Replacements in a nanobody against an SnoaL-like domain protein

The target is an SnoaL-like domain-containing protein from Ktedonobacter. The structures and binding effects described here are all inferred by computation; none has been observed in an experiment. Residues are numbered sequentially along each chain as shown.

Target sequence: MSVAENKKKVLALYKAFNERDLAEIEQVFAESFVDHSTPEQAVGPEGVRTYFAMLYDAIPDLRITIDDLVAEGDRVVIRTSWRGTYAESKEAVYRSMIQIFHVGQGKIQGEWNEGGDLLPKD
Starting nanobody, the first current lead: QVQLQESGGGLVQAGGSLRLSCAASEHSFKVDPAGWFRQAPGKEREFVAAIAWRSGSTYYADSVKGRFTISRDNAKRTQYLQMSSLKPEDTAVYYCAAMVIDVRGGDFKLYFYWGQGTQVTVSS

Here is the predicted structure of the unmutated complex.
Amino acid sequence: MSVAENKKKVLALYKAFNERDLAEIEQVFAESFVDHSTPEQAVGPEGVRTYFAMLYDAIPDLRITIDDLVAEGDRVVIRTSWRGTYAESKEAVYRSMIQIFHVGQGKIQGEWNEGGDLLPKD
Amino acid sequence: QVQLQESGGGLVQAGGSLRLSCAASEHSFKVDPAGWFRQAPGKEREFVAAIAWRSGSTYYADSVKGRFTISRDNAKRTQYLQMSSLKPEDTAVYYCAAMVIDVRGGDFKLYFYWGQGTQVTVSS
């Protein structure tokens, strides 16, 4: 796969997230997909679909914007902004993420991610 | 510290039933148990079932659809996994999971909490 095709795959993924197109989200991820930064998540598209369905339930108006995108070889790196309203409290929420996708054989094979809130836990 | 506590595992013959329960042990921090995962020896942890907090919508892995039912008691903040028509392939450690969204300061952060697991063994 070319770098341009890998970029298109990741762009299509975030379009699908924002449109709530769960079928497309499942088609983008390989059956062997692993989120290496969330080892507790189930392997493959089922885990991804369920994770985002739960997230949409908690933050129904969640939208993700791509702020930067860089690709080389079989890696696509993005920086994203996540915004929404937490349904339980009605509080506006925001997070920033950096994600590295491994794209192979036309599907997302793996992911590493960093980001989130900097507040102390205790 | 938040801890999830699973119960209800054990040994059962094929075709039998078990009901698993999960509740948070810490009351000072809201944790809503949201799902179940399982791990058989030598295999990857796999998704079993989940229930959405607000809508009550349920989600199941294909391997358990029609046999397992997830439910919750919001007053007790407890979720249940009713397992029926059990097969030897269902033998695994079952882990309760919770997804917690911390929204302090206008940012949000996702945490995943896991229990220690409960063994389910299905004999043929």
């Amino acid at each position: 796969m070319s770098v341009a095709e890998n970029k298109k795959k990741v762009l299509a993924l975030y379009k699908a997230f924002n449109e709530r197109d769960l079928a497309e989200i499942e088609q983008v991820f390989a059956e062997s997909f692993v989120d290496h930064s969330t080892p507790e998540q189930a392997v493959g598209p089922e885990g991804v679909r369920t994770y985002f369905a739960m997230l949409y339930d908690a933050i129904p108006d969640l939208r993700i914007t791509i702020d930067d995108l860089v690709a080389e070889g079989d890696r696509v790196v993005i920086r994203t902004s996540w915004r929404g309203t937490y349904a339980e409290s009605k509080e506006a929420v925001y997070r920033s993420m950096i994600q590295i996708f491994h794209v192979g054989q036309g599907k997302i094979q793996g992911e590493w991610n960093e980001g989130g809130d900097l507040l102390p836990k205790d | 510290q938040v801890q999830l506590q699973e119960s209800g595992g054990g040994l059962v013959q094929a075709g039998g039933s078990l009901r698993l329960s999960c509740a948070a042990s810490e009351h000072s921090f809201k944790v809503d148990p949201a799902g179940w995962f399982r791990q058989a020896p030598g295999k990857e942890r796999e998704f079993v079932a989940a229930i959405a907090w607000r809508s009550g919508s349920t989600y199941y892995a294909d391997s358990v659809k029609g046999r397992f039912t997830i439910s919750r008691d919001n007053a007790k903040r407890t979720q249940y996994l009713q397992m029926s028509s059990l097969k030897p392939e269902d033998t695994a450690v079952y882990y309760c999971a919770a997804m917690v969204i911390d929204v302090r300061g206008g940012d949000f952060k996702l945490y995943f909490y896991w229990g220690q697991g409960t063994q389910v063994t299905v004999s043929s």

1. The first variant carries P33A, in the first binding loop (CDR1) of the nanobody. In the starting design, P33 makes no lasting contact with the target. The replacement is predicted to improve binding, so A33 is carried forward in the current lead. The new alanine rests against the target's M54, and its neighbor D32 now hydrogen-bonds to the target's Y86, although D32 also comes near the like-charged E88. Three framework contacts, from F37, F47 and E44, disappear. A likely reason for the gain is that small, nonpolar alanine suits the surface beside M54.

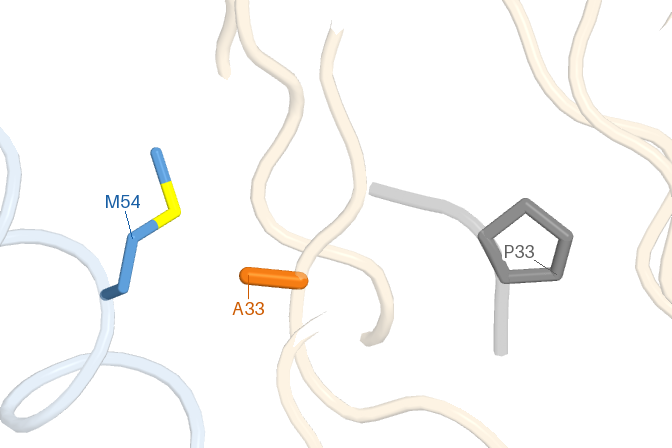
Close-up of P33A, with the old side chain in gray, the new one in orange and the target's M54 in blue; the old binder is laid onto the new pose. The close-ups each come from a single predicted structure, whose polar contacts are dashed; the text goes by what most predictions agree on, which may be fewer bonds.

2. The next variant tests A52Y in CDR2. In the current lead, A52 is a small side chain lying against the target's M54 and D57. With tyrosine there, predicted affinity decreases, and A52 stays. Y52 in fact touches more of the target: it keeps both old contacts, adds A53, and its side chain hydrogen-bonds to the backbone of T50. The added contacts therefore do not explain the loss; perhaps the bulky ring is simply too large for this spot.

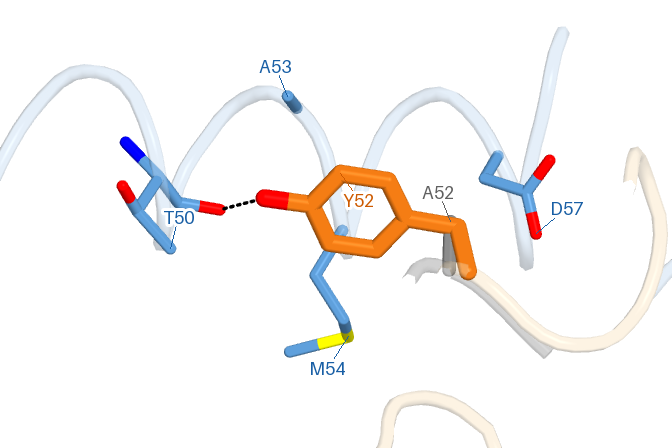
Close-up of A52Y, with the target's T50, A53, M54 and D57.

3. This variant makes the replacement I51P, also in CDR2. I51 only grazes the target's M54, so little direct contact is at stake. Even so, the variant is expected to be a much weaker binder, and the current lead is unchanged. The model gives no trustworthy placement for the altered binder, so no new contacts can be read from it. One plausible cause is proline's rigidity, which may not suit the backbone of this loop.

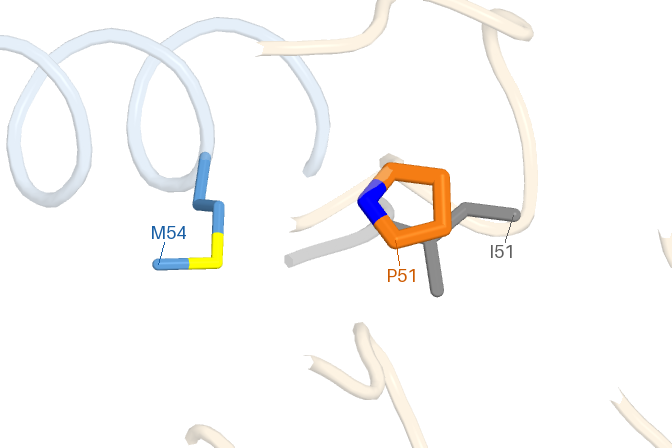
Close-up of I51P, with the target's M54.

4. Here K30W is tried in CDR1. K30 hydrogen-bonds to the target's Y86 and lies against its E88. The replacement leaves predicted affinity about where it was, and the current lead keeps K30. W30 retains both contacts, while binder residue D32 is no longer close to the like-charged E88 and F47 regains its contact with T50. Tryptophan gives up lysine's positive charge beside an acidic residue but offers a broad aromatic surface, and the two effects may roughly cancel.

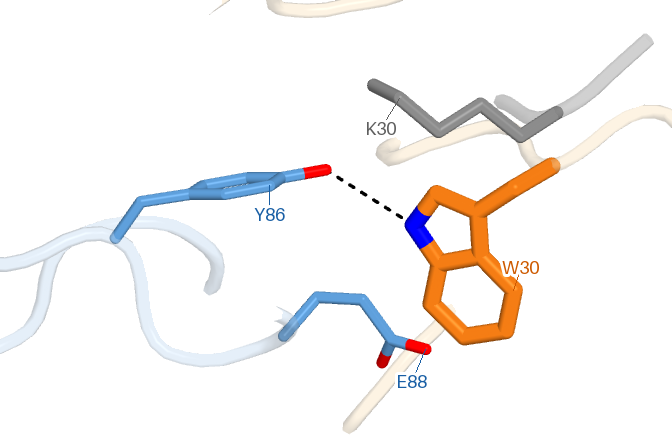
Close-up of K30W, with the target's Y86 and E88.

5. G105S adds a small polar side chain to CDR3, the long third loop. G105 itself just brushes the target's K121. The variant is predicted to destabilize the complex, so glycine remains. S105 does little more than skim R95, but its neighbors change: I101 trades its contacts with I59 and Y86 for one with L55, and G106 loses its backbone hydrogen bond with Y94. The harm seems to come through these neighbors, possibly because the loop needs glycine's small size or flexibility here.

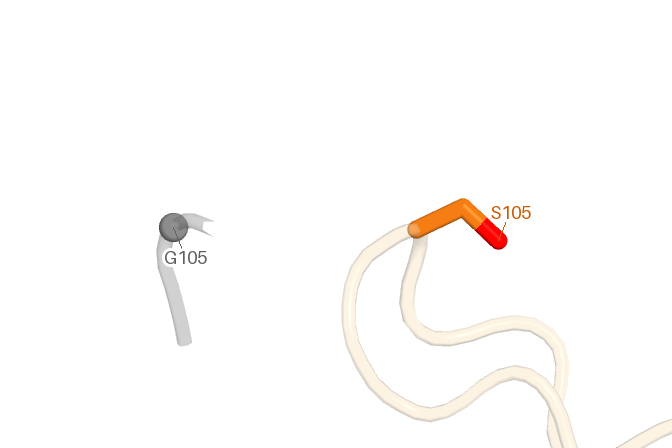
Close-up of G105S, with the old binder laid onto the new pose and no target residue close enough to be drawn.

6. The next replacement, D107L, is two positions further along CDR3. D107 lies against the target's K121 but also sits near D117, which carries the same negative charge. This variant is predicted to stabilize the complex, and L107 joins A33 in the current lead. Leucine settles against Y94 and L119, while the binder's nearby K109 forms a salt bridge with D117. Removing a negative charge from an acidic neighborhood and adding a hydrophobic side chain could both contribute; this single replacement cannot separate them.

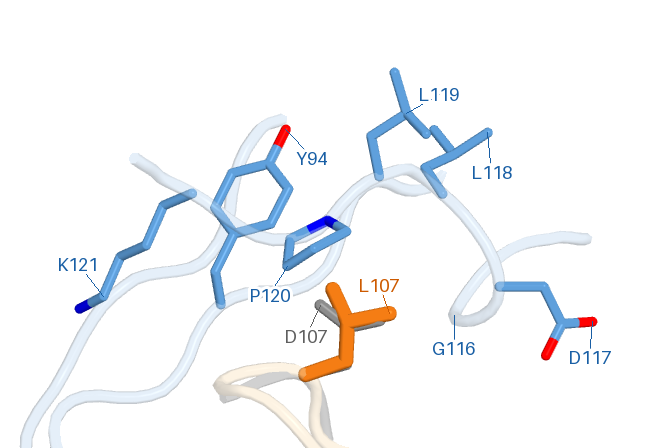
Close-up of D107L, with the target's Y94, G116, D117, L118, L119, P120 and K121.

7. A52N returns to the CDR2 position that lies against the target's M54 and D57, this time with a modest polar side chain. Predicted affinity decreases sharply, and A52 is retained. N52 still touches both residues, but contacts are lost around it: D32 with A58, Y59 with M54, and I101 with I59. Asparagine is larger and more polar than alanine, and either property may disturb the fit.

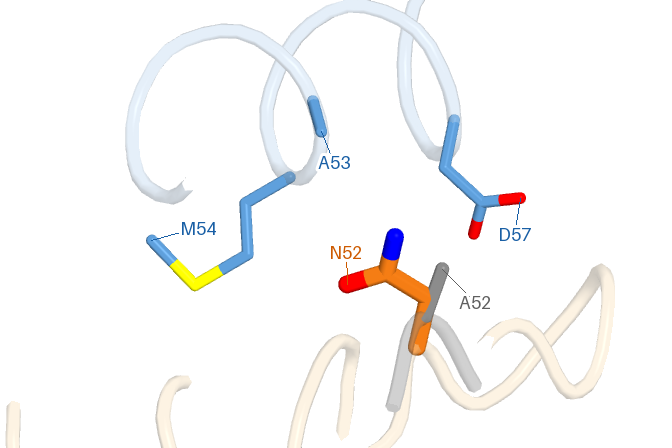
Close-up of A52N, with the target's A53, M54 and D57.

8. This variant places a large aromatic residue nearby, with A50Y in CDR2. A50 makes only slight contact with the target's T50 and M54. The replacement is predicted to impair binding, and the current lead stands. Y50 looks busy: it lies against T50 and M54, and its side chain hydrogen-bonds to the backbone of both. In exchange, A52 and Y59 lose their contacts with M54. The bulk of tyrosine may displace these neighbors, at a cost its own contacts do not repay.

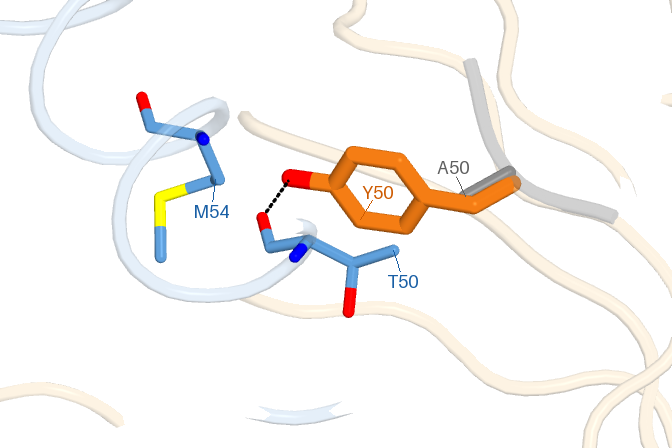
Close-up of A50Y, with the target's T50 and M54.

9. K30R swaps one positively charged side chain for another in CDR1. In the current lead, K30 hydrogen-bonds to the target's Y86 and forms a salt bridge with E88. The variant is expected to bind about as strongly as before, so K30 stays. R30 preserves both interactions and also lies against Y86. Because the charge is the same, a similar result is unsurprising.

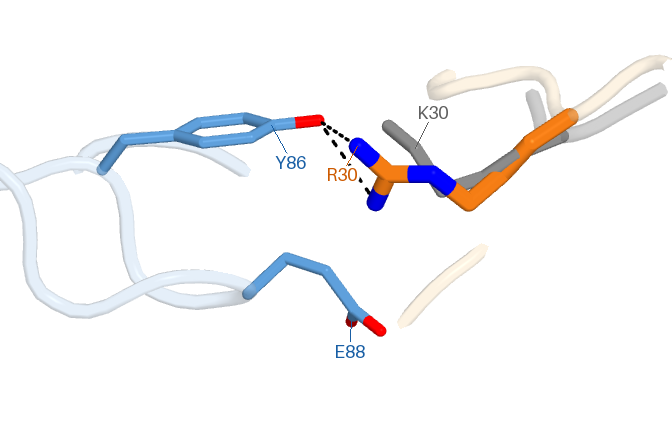
Close-up of K30R, with the target's Y86 and E88.

10. In CDR3, L110R replaces a hydrophobic side chain with a long, positively charged one. L110 rests against the target's Y51 and L55. The variant is expected to be a weaker binder and is not kept. R110 does gain hydrogen bonds to T38 and Y51, but it gives up L55 and comes close to R95, which is also positively charged. That repulsion is a reasonable suspect.

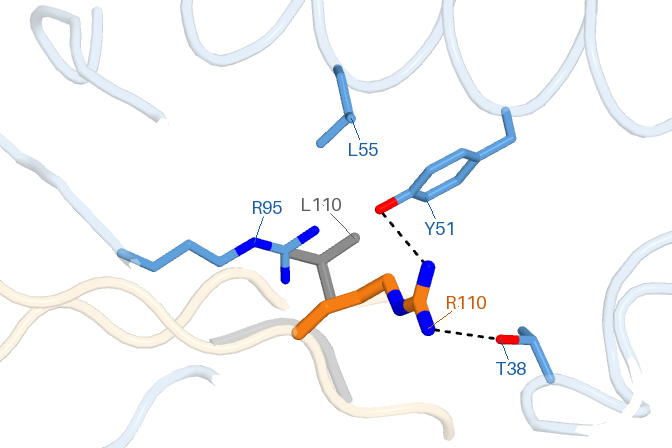
Close-up of L110R, with the target's T38, Y51, L55 and R95.

11. F112Y is about as conservative as a replacement can be, adding one hydroxyl group to an aromatic ring near the end of CDR3. F112 sits against the target's T38, E40 and Y51. The change is predicted to weaken binding, and phenylalanine remains. Y112 keeps T38 and E40 but loses Y51. The extra polar group may fit poorly where the plain ring met the target.

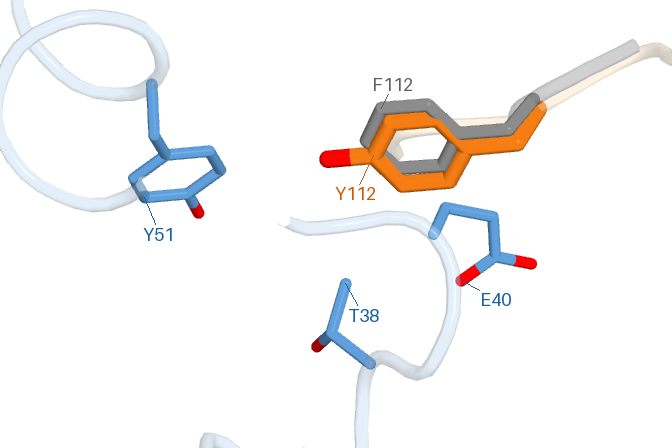
Close-up of F112Y, with the target's T38, E40 and Y51.

12. At the same position, F112D exchanges the aromatic ring, with its contacts to T38, E40 and Y51, for a short, negatively charged side chain. The complex is predicted to be strongly destabilized, and F112 is kept. D112 holds no lasting contact with the target, and the whole binding pose shifts: F108 now meets Y51, while G106 loses its backbone hydrogen bond with Y94. Aspartate cannot supply the hydrophobic surface that phenylalanine offers, which probably matters here.

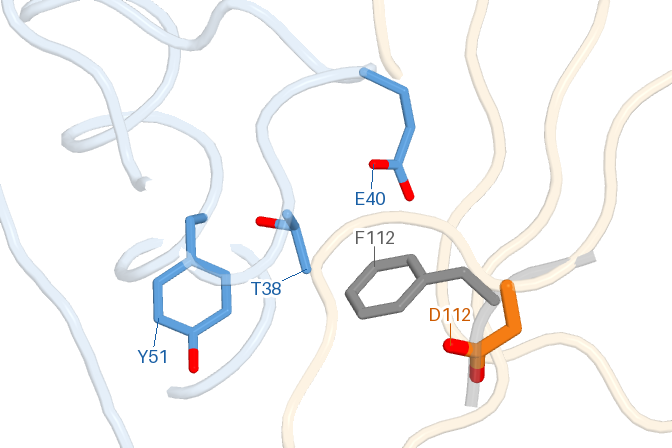
Close-up of F112D, with the target's T38, E40 and Y51.

13. A52V tests a small, branched hydrophobic side chain at the CDR2 position facing the target's M54 and D57. The variant is expected to be a far weaker binder, leaving A52 in place. V52 keeps both contacts and adds A53, yet S55 loses its side-chain hydrogen bond to D57, and the salt bridge between K109 and D117 is gone. Valine is nonpolar, so polarity cannot be the problem here; its extra size may be.

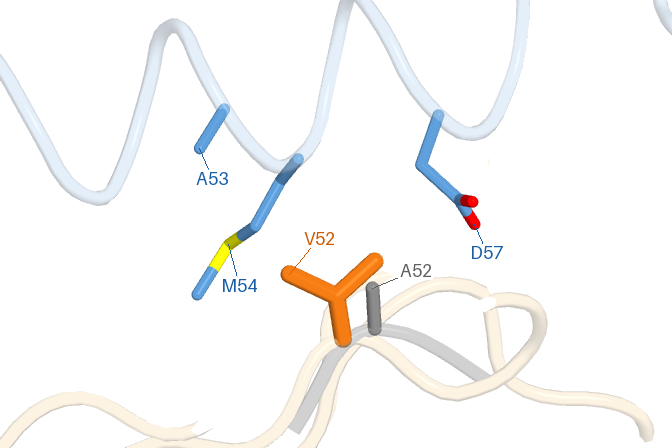
Close-up of A52V, with the target's A53, M54 and D57.

14. A52L puts a longer hydrophobic side chain in the same place, again replacing an alanine that touches M54 and D57. Predicted affinity falls, though less steeply than with valine, and the current lead does not change. L52 also reaches A53, while Y59 loses M54 and K109 loses its salt bridge with D117. Extra size again looks unwelcome, but size alone does not explain why the smaller valine fares worse.

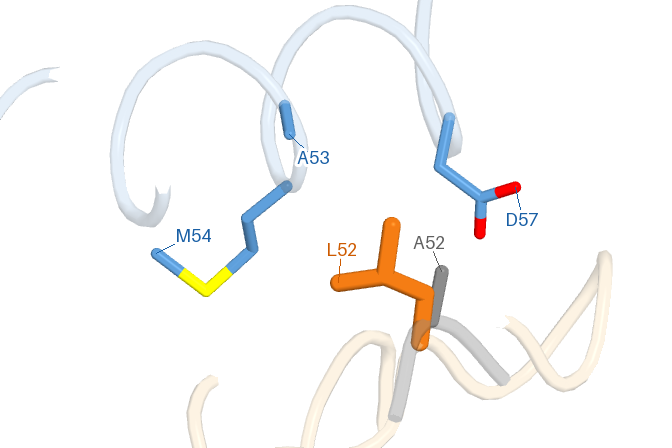
Close-up of A52L, with the target's A53, M54 and D57.

15. F108Y adds a hydroxyl group to a central CDR3 aromatic. F108 lies among the target's I59, L62, W82, V93, Y94 and R95, and its backbone pairs with that of Y94. The replacement is predicted to impair binding severely, and F108 stays. Y108 keeps the backbone pairing but loses L62 and W82. A likely reason is that a polar hydroxyl is costly in such a largely hydrophobic setting.

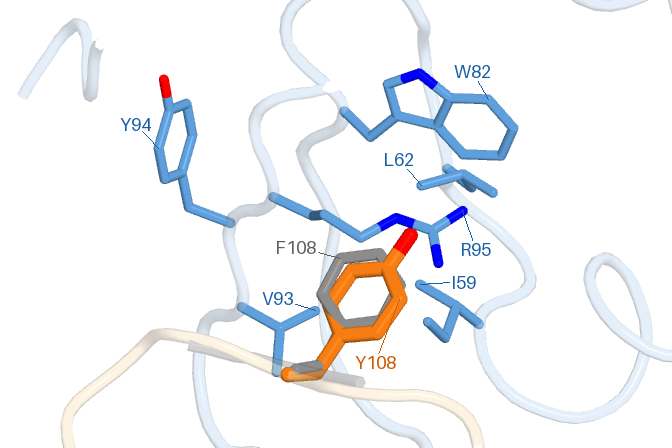
Close-up of F108Y, with the target's I59, L62, W82, V93, Y94 and R95.

16. D32N removes a negative charge from CDR1. D32 touches the target's A58 and Y86, hydrogen-bonds to Y86, and sits near the like-charged E88. Predicted affinity barely moves, so D32 is retained. N32 keeps the hydrogen bond and the contact with A58 but no longer lies against Y86. Relief from the like charge may be offset by that lost contact.

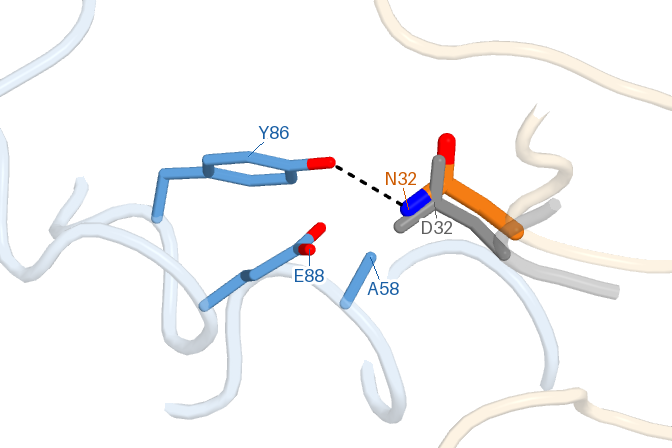
Close-up of D32N, with the target's A58, Y86 and E88.

17. S55N enlarges a polar CDR2 side chain. S55 hydrogen-bonds to the target's D57 through both its backbone and its side chain. The variant is predicted to bind about as well as the current lead, which is left as it is. N55 keeps both hydrogen bonds and lies more fully against D57. Both side chains are polar and uncharged, which fits the similar result.

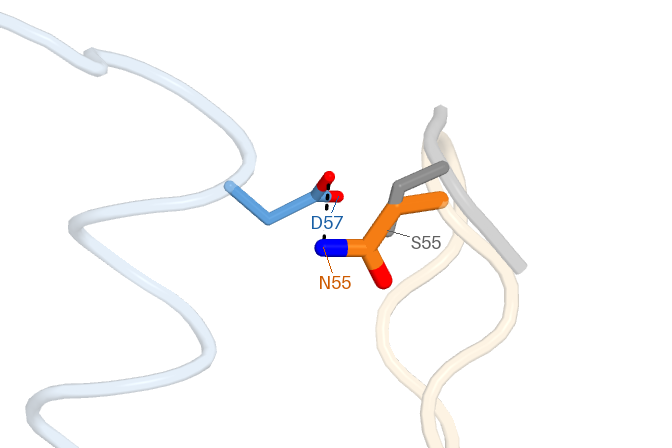
Close-up of S55N, with the target's D57.

18. L110T revisits the CDR3 leucine that rests against the target's Y51 and L55, replacing it with a smaller, polar residue. The variant is predicted to improve binding, and T110 enters the current lead. Threonine hydrogen-bonds to Y51 and R95. F37, E44 and R45 gain framework contacts with A42, V43 and E40, although the backbone hydrogen bonds from R54 and S55 to D57 are lost. An uncharged polar side chain can engage R95 without the like charge that arginine brought.

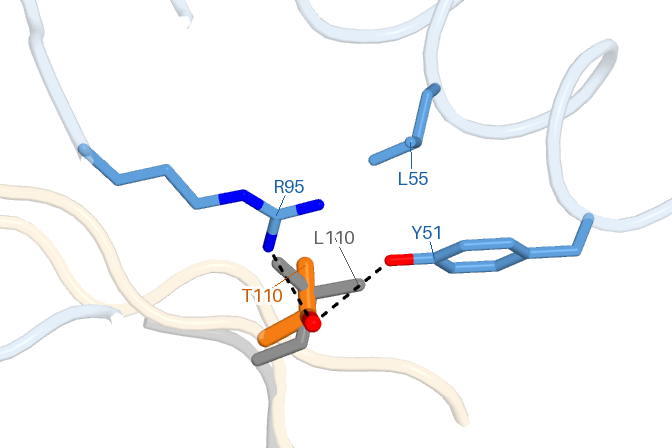
Close-up of L110T, with the target's Y51, L55 and R95.

The best design overall is the starting nanobody with P33A, D107L and L110T, and it is predicted to bind far more strongly than the start.

Best design: QVQLQESGGGLVQAGGSLRLSCAASEHSFKVDAAGWFRQAPGKEREFVAAIAWRSGSTYYADSVKGRFTISRDNAKRTQYLQMSSLKPEDTAVYYCAAMVIDVRGGLFKTYFYWGQGTQVTVSS

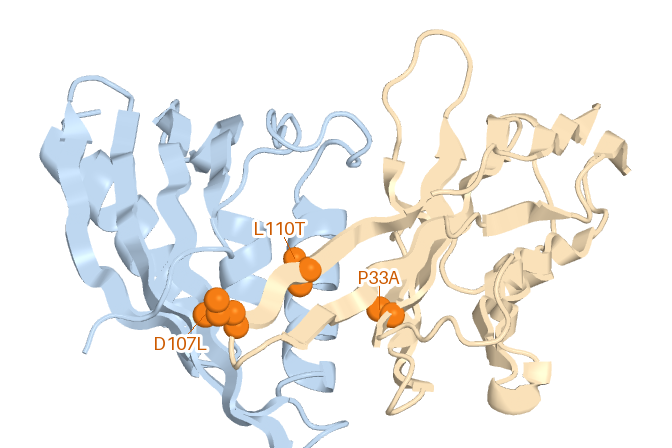
The whole final complex, with the target in pale blue, the binder in pale orange and the side chains that differ from the start as orange spheres.

What this target wants from a binder

The predictions favor a CDR3 that brings hydrophobic side chains to the target's strands and nearby loops. F108 is the clearest case: among I59, L62, W82, V93, Y94 and R95 it should stay a plain phenylalanine. F112, near E40 and Y51, also favors an unmodified aromatic ring, and aspartate there is especially harmful. M99, I101 and V103 add further hydrophobic contacts, though no replacement tests them.

Charge needs matching to place. Near D117 and L119, leucine at 107 is preferred to aspartate, while K109 can pair with D117. Near Y51 and R95, position 110 favors small, polar threonine over leucine or positively charged arginine. At position 30, lysine, arginine and tryptophan are predicted to perform alike, so a positive charge beside E88 is compatible but not shown to be essential.

Where CDR1 and CDR2 meet M54, small is safer. Alanine is favored over proline at 33, over tyrosine at 50, and over all four larger residues tried at 52, even those that gain contacts. Positions 32 and 55 tolerate asparagine. Proline at 51 and serine at 105 are best avoided, though the contacts only partly explain why. The broader lesson is that a new contact helps only if the neighboring ones survive it.